# Fitting a minibinder to a cysteine hydrolase family protein

The surface this binder covers is a patch of loops and helical segments, rich in proline, glycine and alanine, on a cysteine hydrolase family protein from Aeromonas caviae. The binder is a helical miniprotein of 94 residues. All structures and effects described here are computed, not measured.

Target sequence: MSSLSRPALLIIDIQVGLLHGPEAPHAGAETLANINRLSQAARSAALPVLAVRHTGPAGSPIAAGSPFWQLAPELVVGEADRVFDKQRPSAFHGTGLDGWLKEDGVQTLIVTGMKTQYCIDTTCRAAADLGYTVVLVSDAHTCMDTPLLTAPPDHRPSQRHPGRPLRAADEQRRGVRGARPHP

Starting binder sequence: DLDEIERRVDRALERVRREDRGGRFRLAIIALEAIQWAARQAKNGEPGLLPALAFYREYAEAVARREGDPEIRRILEEMIDRYFPVLEEEARRQ

A model of the two together, with the target as the first chain:
Amino acid sequence: MSSLSRPALLIIDIQVGLLHGPEAPHAGAETLANINRLSQAARSAALPVLAVRHTGPAGSPIAAGSPFWQLAPELVVGEADRVFDKQRPSAFHGTGLDGWLKEDGVQTLIVTGMKTQYCIDTTCRAAADLGYTVVLVSDAHTCMDTPLLTAPPDHRPSQRHPGRPLRAADEQRRGVRGARPHP
Amino acid sequence: DLDEIERRVDRALERVRREDRGGRFRLAIIALEAIQWAARQAKNGEPGLLPALAFYREYAEAVARREGDPEIRRILEEMIDRYFPVLEEEARRQ
């Protein structure tokens, strides 16, 4: 932690409908506990903690204001934490995130939450393109009951951040499943 | 009657909230709130409510199946079985 340049913690999409709904991840409770441990450590170190909610369109299950759109009640949110909303997979798209991080002098973004193949991956790539050092914590993100493959692990189109260093836990789950995404 | 759904769910919410020591029943409360919120959306004629109701119903059913307190589980099951069909029918009419 002290070797990271001015870090902030970003918590992606830990919402009732996504964590507890019909497609809830198998390791959701453990992942959430790890996120709460990290966020508490970040607050104790006076580091910025931000939580983003994915907001679906009107009528969708996670439409703004719906009970399922709310942050999961198990997620600990501090008074100084910033909670904001996004409508696209990247937490940067159409939000104030880049501005807030720059205002606080943040250079390193620690990314947690769900879902690894969509919002996490897209947000990590956007952060890297914007110049942030990105740290993805392997035991603080999760995916659904599908293989953890956004693209072939070594494929360049992912515009990677170093997501590979933190894949050990996800690879264990992937190996158990063996399933494969279809287009 | 959509207003009756809101009133009935309010009473169920009051019952469950009184028993909610340390947040033990937070997910059950959210399931009941989803029924109430859906009733409000149906009253407002919100488009696209039907697919959202399917999601809310699956969530509420999963919470009820996992609920260890038999009284809270029965409250959830009753509200689910009674009101999701009504809300779904109302959403189809809109």

Each design mutates the reference, meaning the best binder so far, and is compared with it. The starting sequence is the first reference, and its position on the target is uncertain.

## Binder helices 2 and 3

Design 1. What does Y59→F do in helix 3?

Prediction: The effect is negative. The mutation removes a hydroxyl and keeps the aromatic ring, but neither version is placed reliably on the target, so contacts cannot explain the loss. The binder keeps Y59.

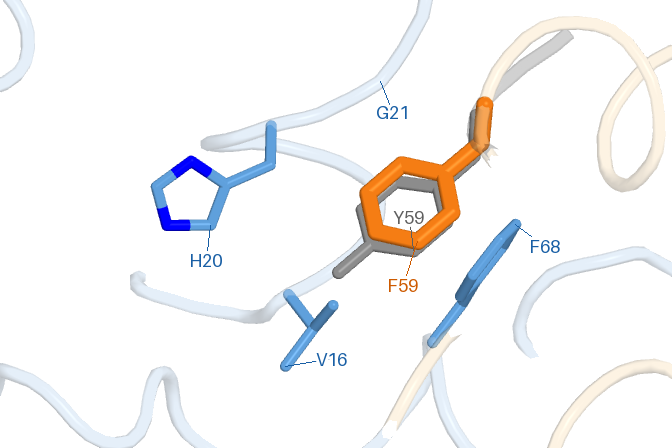
Y59→F is shown with the old side chain in gray, the new one in orange, and target V16, H20, G21 and F68 in blue. These views use one predicted model apiece and draw its polar contacts as dashes; the text follows the consensus of the predictions, so the two can differ.

Design 2. How does R26→I fare in helix 2?

Prediction: This design is expected to bind worse. A long, positively charged side chain becomes a branched hydrocarbon. With the binder's placement uncertain before and after, the cause is unclear, and R26 stays.

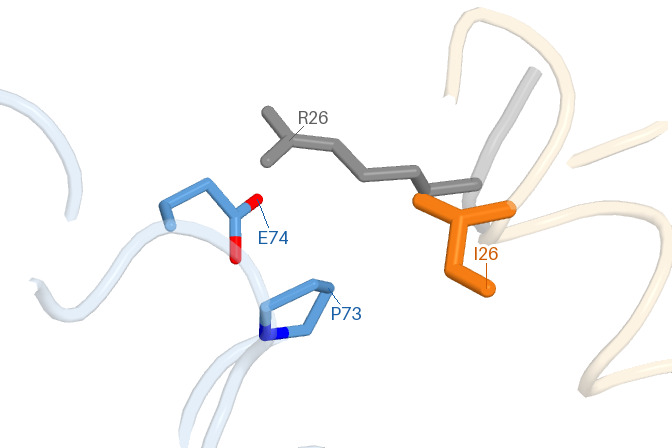
R26→I is shown with target P73 and E74.

Design 3. What follows from E58→S in helix 3?

Prediction: The effect is neutral. Trading a carboxylate for a small hydroxyl side chain still leaves the binder without a dependable placement. The reference is unchanged.

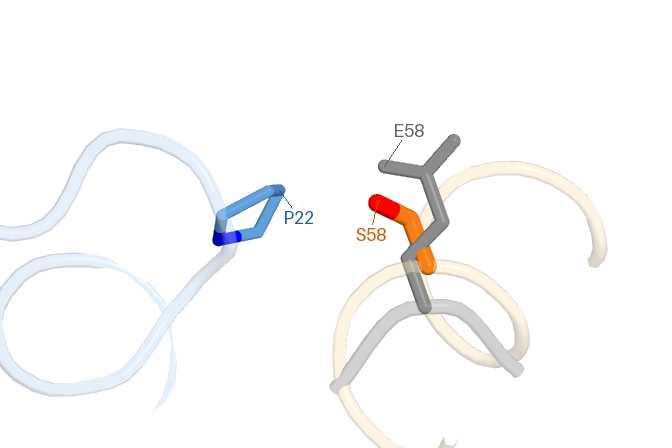
E58→S is shown with target P22.

## The binder's connecting loop

Design 4. What happens with E46→Q, in the loop between helices 2 and 3?

Prediction: The effect is strongly positive. The binder now takes a well-defined position, with its Q46 against target A58 and G59. Glutamine is about the size of glutamate but uncharged, so it plausibly costs less to draw out of water beside two residues that offer no countercharge. This design becomes the reference.

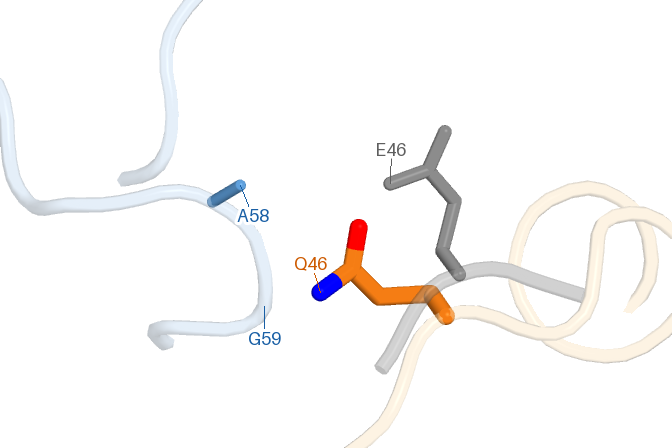
E46→Q is shown with target A58 and G59.

Design 5. What does P47→I do at the next loop position?

Prediction: Modelled binding is about the same. Either side chain only grazes target G59. Elsewhere, binder W37 gains contact with target A63, while binder A34 loses target F68 and binder F55 loses target G17 and G21. These shifts may offset one another. The binder keeps P47.

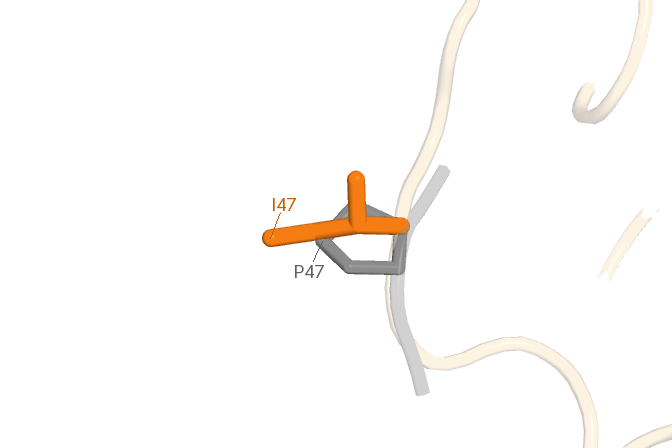
P47→I is shown with no target residue near enough to draw.

Design 6. What comes of pairing R26→E in helix 2 with Q46→R in the loop?

Prediction: The pair is expected to bind far worse. In the reference, binder R26 rests on target P73 and binder Q46 on target A58 and G59. After mutation, the binder's placement is uncertain. One change reverses a charge and the other returns charge to position 46, and either or both could be responsible. Neither is kept.

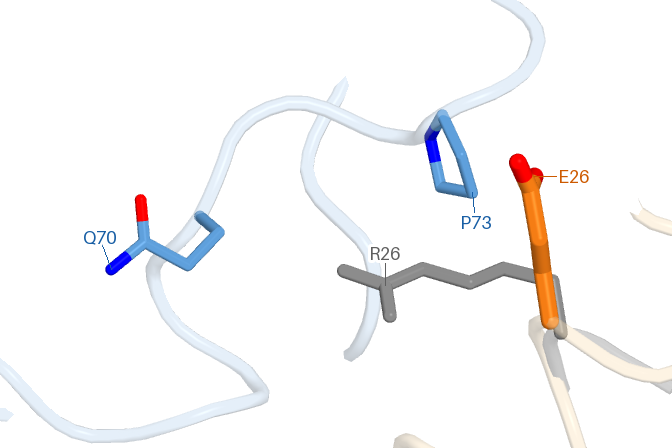
R26→E is shown with target Q70 and P73.

## The helical face and the target's rings

Design 7. How does A34→Y fare in helix 2?

Prediction: The effect is strongly negative. The methyl group of binder A34 lies against target F68, whereas with tyrosine no reliable complex emerges. A likely reading is that the helix sits too close to the target here to admit a ring. The binder keeps A34.

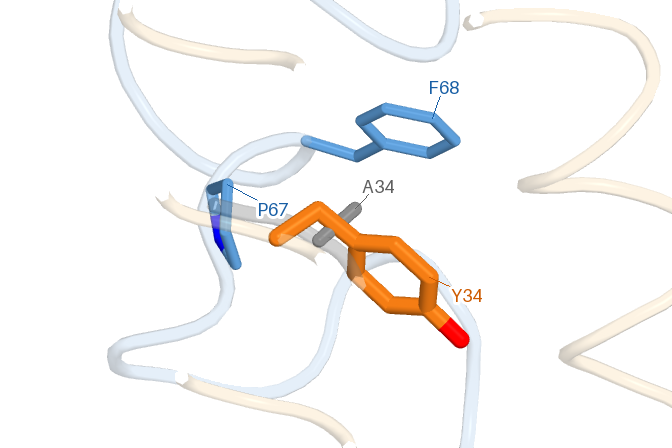
A34→Y is shown with target P67 and F68.

Design 8. What do L27→F in helix 2 and P51→E in helix 3 do together?

Prediction: This design is expected to bind better. Binder L27 touches target H20, and its replacement reaches target P73 and E74 as well. Binder E51 settles against target P61, which the original proline only brushes. Binder W37 also gains target A63, while binder A34 loses target F68.

The broad phenyl ring may cover more surface, and glutamate's methylene groups may suit the target's proline ring, but neither mutation is tested alone. Both enter the reference.

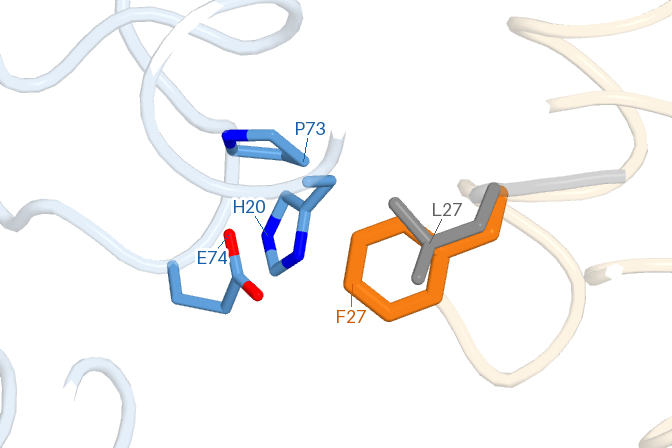
L27→F is shown with target H20, P73 and E74.

Design 9. What about I30→V in helix 2 with L49→T in helix 3?

Prediction: A large negative effect results. In the reference, binder I30 meets target V16 and P73, and binder L49 covers target G59. The mutant has no trustworthy placement. Both side chains shorten and one turns polar, so lost nonpolar packing is a reasonable explanation, though the two effects cannot be separated. Both mutations are dropped.

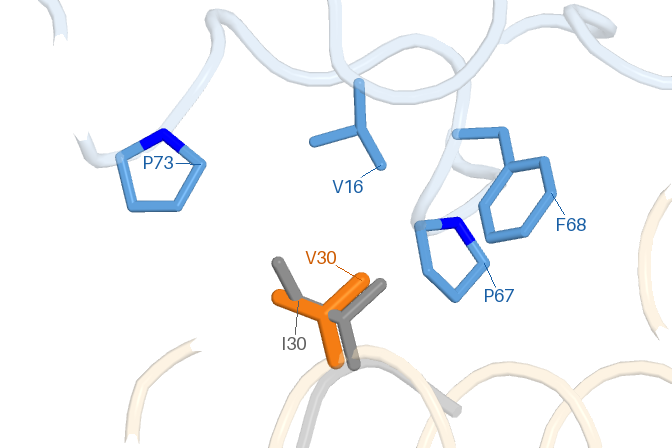
I30→V is shown with target V16, P67, F68 and P73.

Design 10. What does F55→Q do in helix 3?

Prediction: The effect is positive. Both side chains lie against target P22 and P61. Elsewhere, binder F27 loses target H20 and binder E58 loses target P22, so the contacts do not explain the gain. A flexible, polar side chain may simply fit more comfortably beside these prolines. Q55 joins the reference.

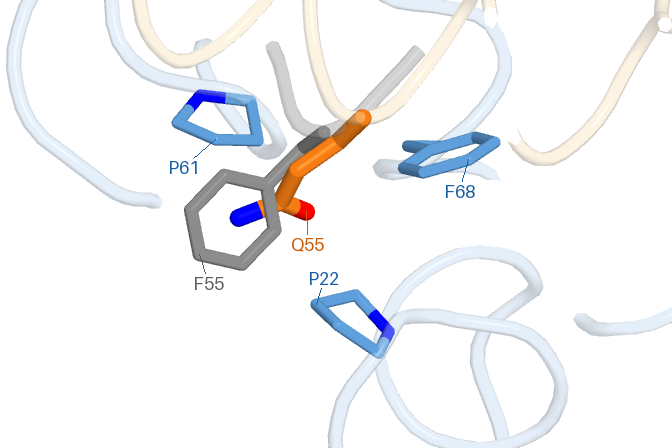
F55→Q is shown with target P22, P61 and F68.

Design 11. What follows from A34→W in helix 2?

Prediction: Far worse binding is expected. Binder A34 now sits against target P67, and with tryptophan the complex loses its defined arrangement. As with tyrosine, crowding is the likely cause. The reference stands.

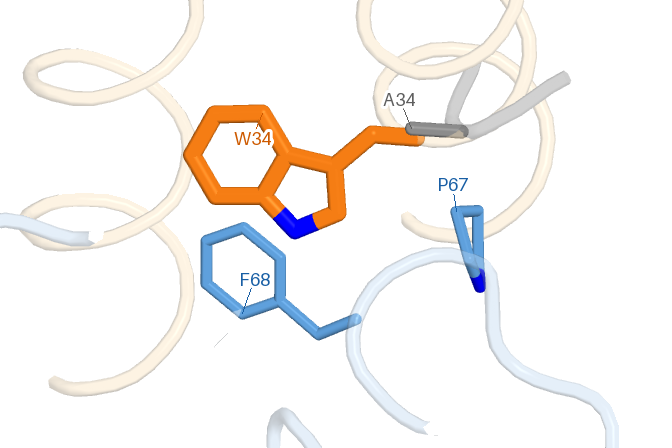
A34→W is shown with target P67 and F68.

## Around the target's prolines and glycines

Design 12. How does E51→D fare in helix 3?

Prediction: The effect is neutral. Aspartate is a methylene shorter but preserves both the negative charge and the contact with target P61, which suggests that glutamate's extra reach is unnecessary. The binder keeps E51.

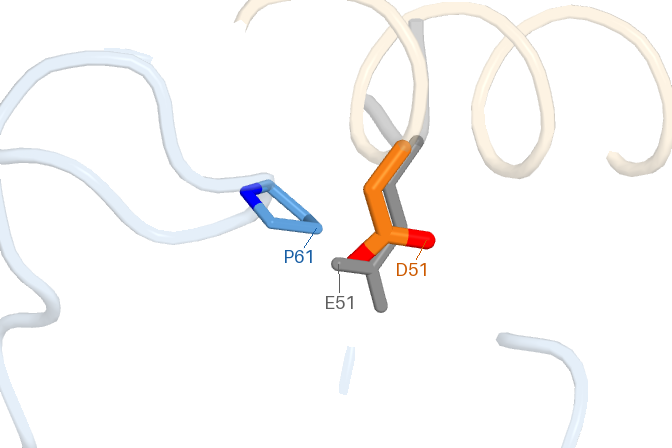
E51→D is shown with target P61.

Design 13. What happens with R26→V in helix 2?

Prediction: Computed binding hardly changes. Valine touches target P73, as arginine does. Binder F27 regains target H20, while binder A34 loses target P67 and binder Y59 loses target V16. The positive charge appears dispensable in this reference, although isoleucine's negative effect in the starting binder cautions against generalizing. The mutation is not kept.

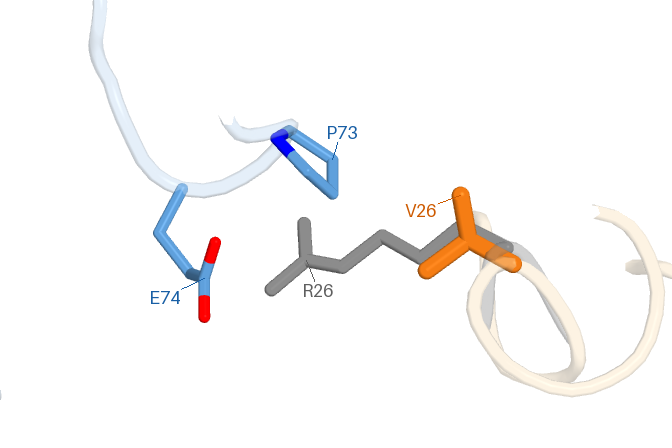
R26→V is shown with target P73 and E74.

Design 14. What does G48→D do in the connecting loop?

Prediction: This design is expected to bind about as well as the reference. Either residue only skims target G59, so the added charge probably stays in water. Binder F27 regains target H20 and binder W37 forms a hydrogen bond to the backbone of target G65, yet these additions bring no overall gain. The binder keeps G48.

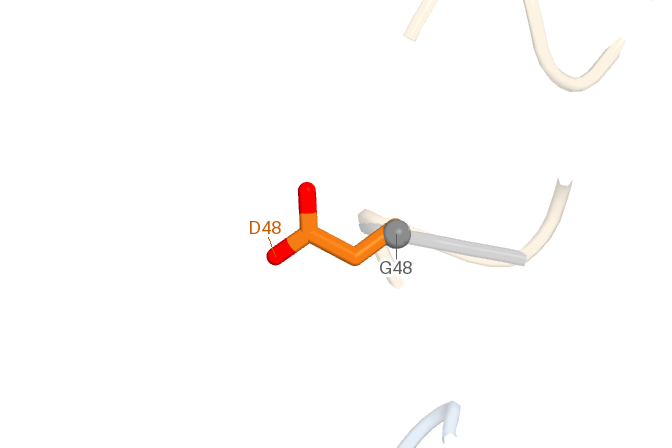
G48→D is shown with no target residue near enough to draw.

Design 15. What comes of A34→Q in helix 2?

Prediction: The effect is negative. Glutamine retains alanine's contact with target P67, but binder F27 exchanges target P73 for H20, and binder Y59 loses target V16. A flexible side chain may be easier to accommodate than an aromatic ring while still being large enough to disturb the fit. The binder keeps A34.

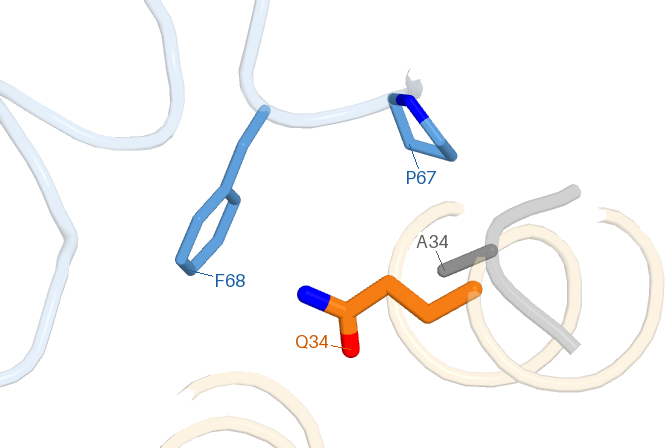
A34→Q is shown with target P67 and F68.

## The whole interface

The best binder overall is design 10, which carries L27→F, E46→Q, P51→E and F55→Q. It is predicted to bind far better than the start, and its interface is modelled with confidence.

Final binder sequence: DLDEIERRVDRALERVRREDRGGRFRFAIIALEAIQWAARQAKNGQPGLLEALAQYREYAEAVARREGDPEIRRILEEMIDRYFPVLEEEARRQ

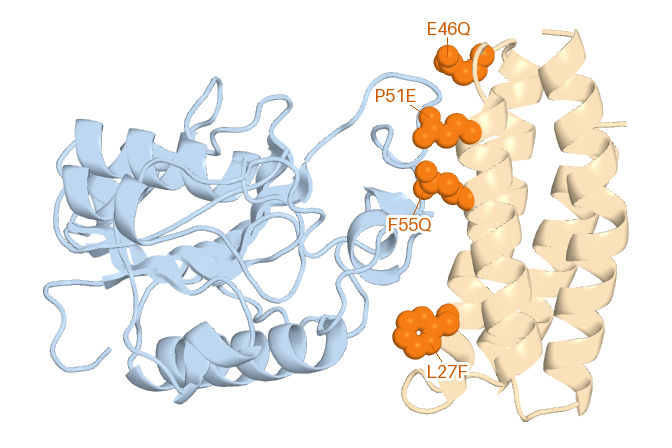
The final complex is shown with the target in pale blue, the binder in pale orange, and side chains that differ from the start as orange spheres.

The predictions favor two helices that lay rings and hydrocarbon segments over a largely nonpolar surface. On binder helix 2, R26, F27 and I30 gather around target P73, with I30 also reaching target V16. Binder E33 and A34 meet target P67, and binder W37 spans target A63, G65, S66 and P67.

On binder helix 3, E51, A52, Q55 and Y56 surround target P61, and Y56 hydrogen-bonds to that proline's backbone. Binder Y59 covers target V16, H20 and F68. Binder E33, W37, A52 and Y56 are never mutated, so their roles rest on modelled contacts alone.

The clearest predicted preferences in the binder are neutral glutamine at 46, small alanine at 34, and glutamine over phenylalanine at 55. Phenylalanine at 27 is favored together with an acidic residue at 51, while loop positions 47 and 48 tolerate the substitutions tried. The predictions argue against adding bulk at 34, shortening I30 and L49 together, and combining glutamate at 26 with arginine at 46.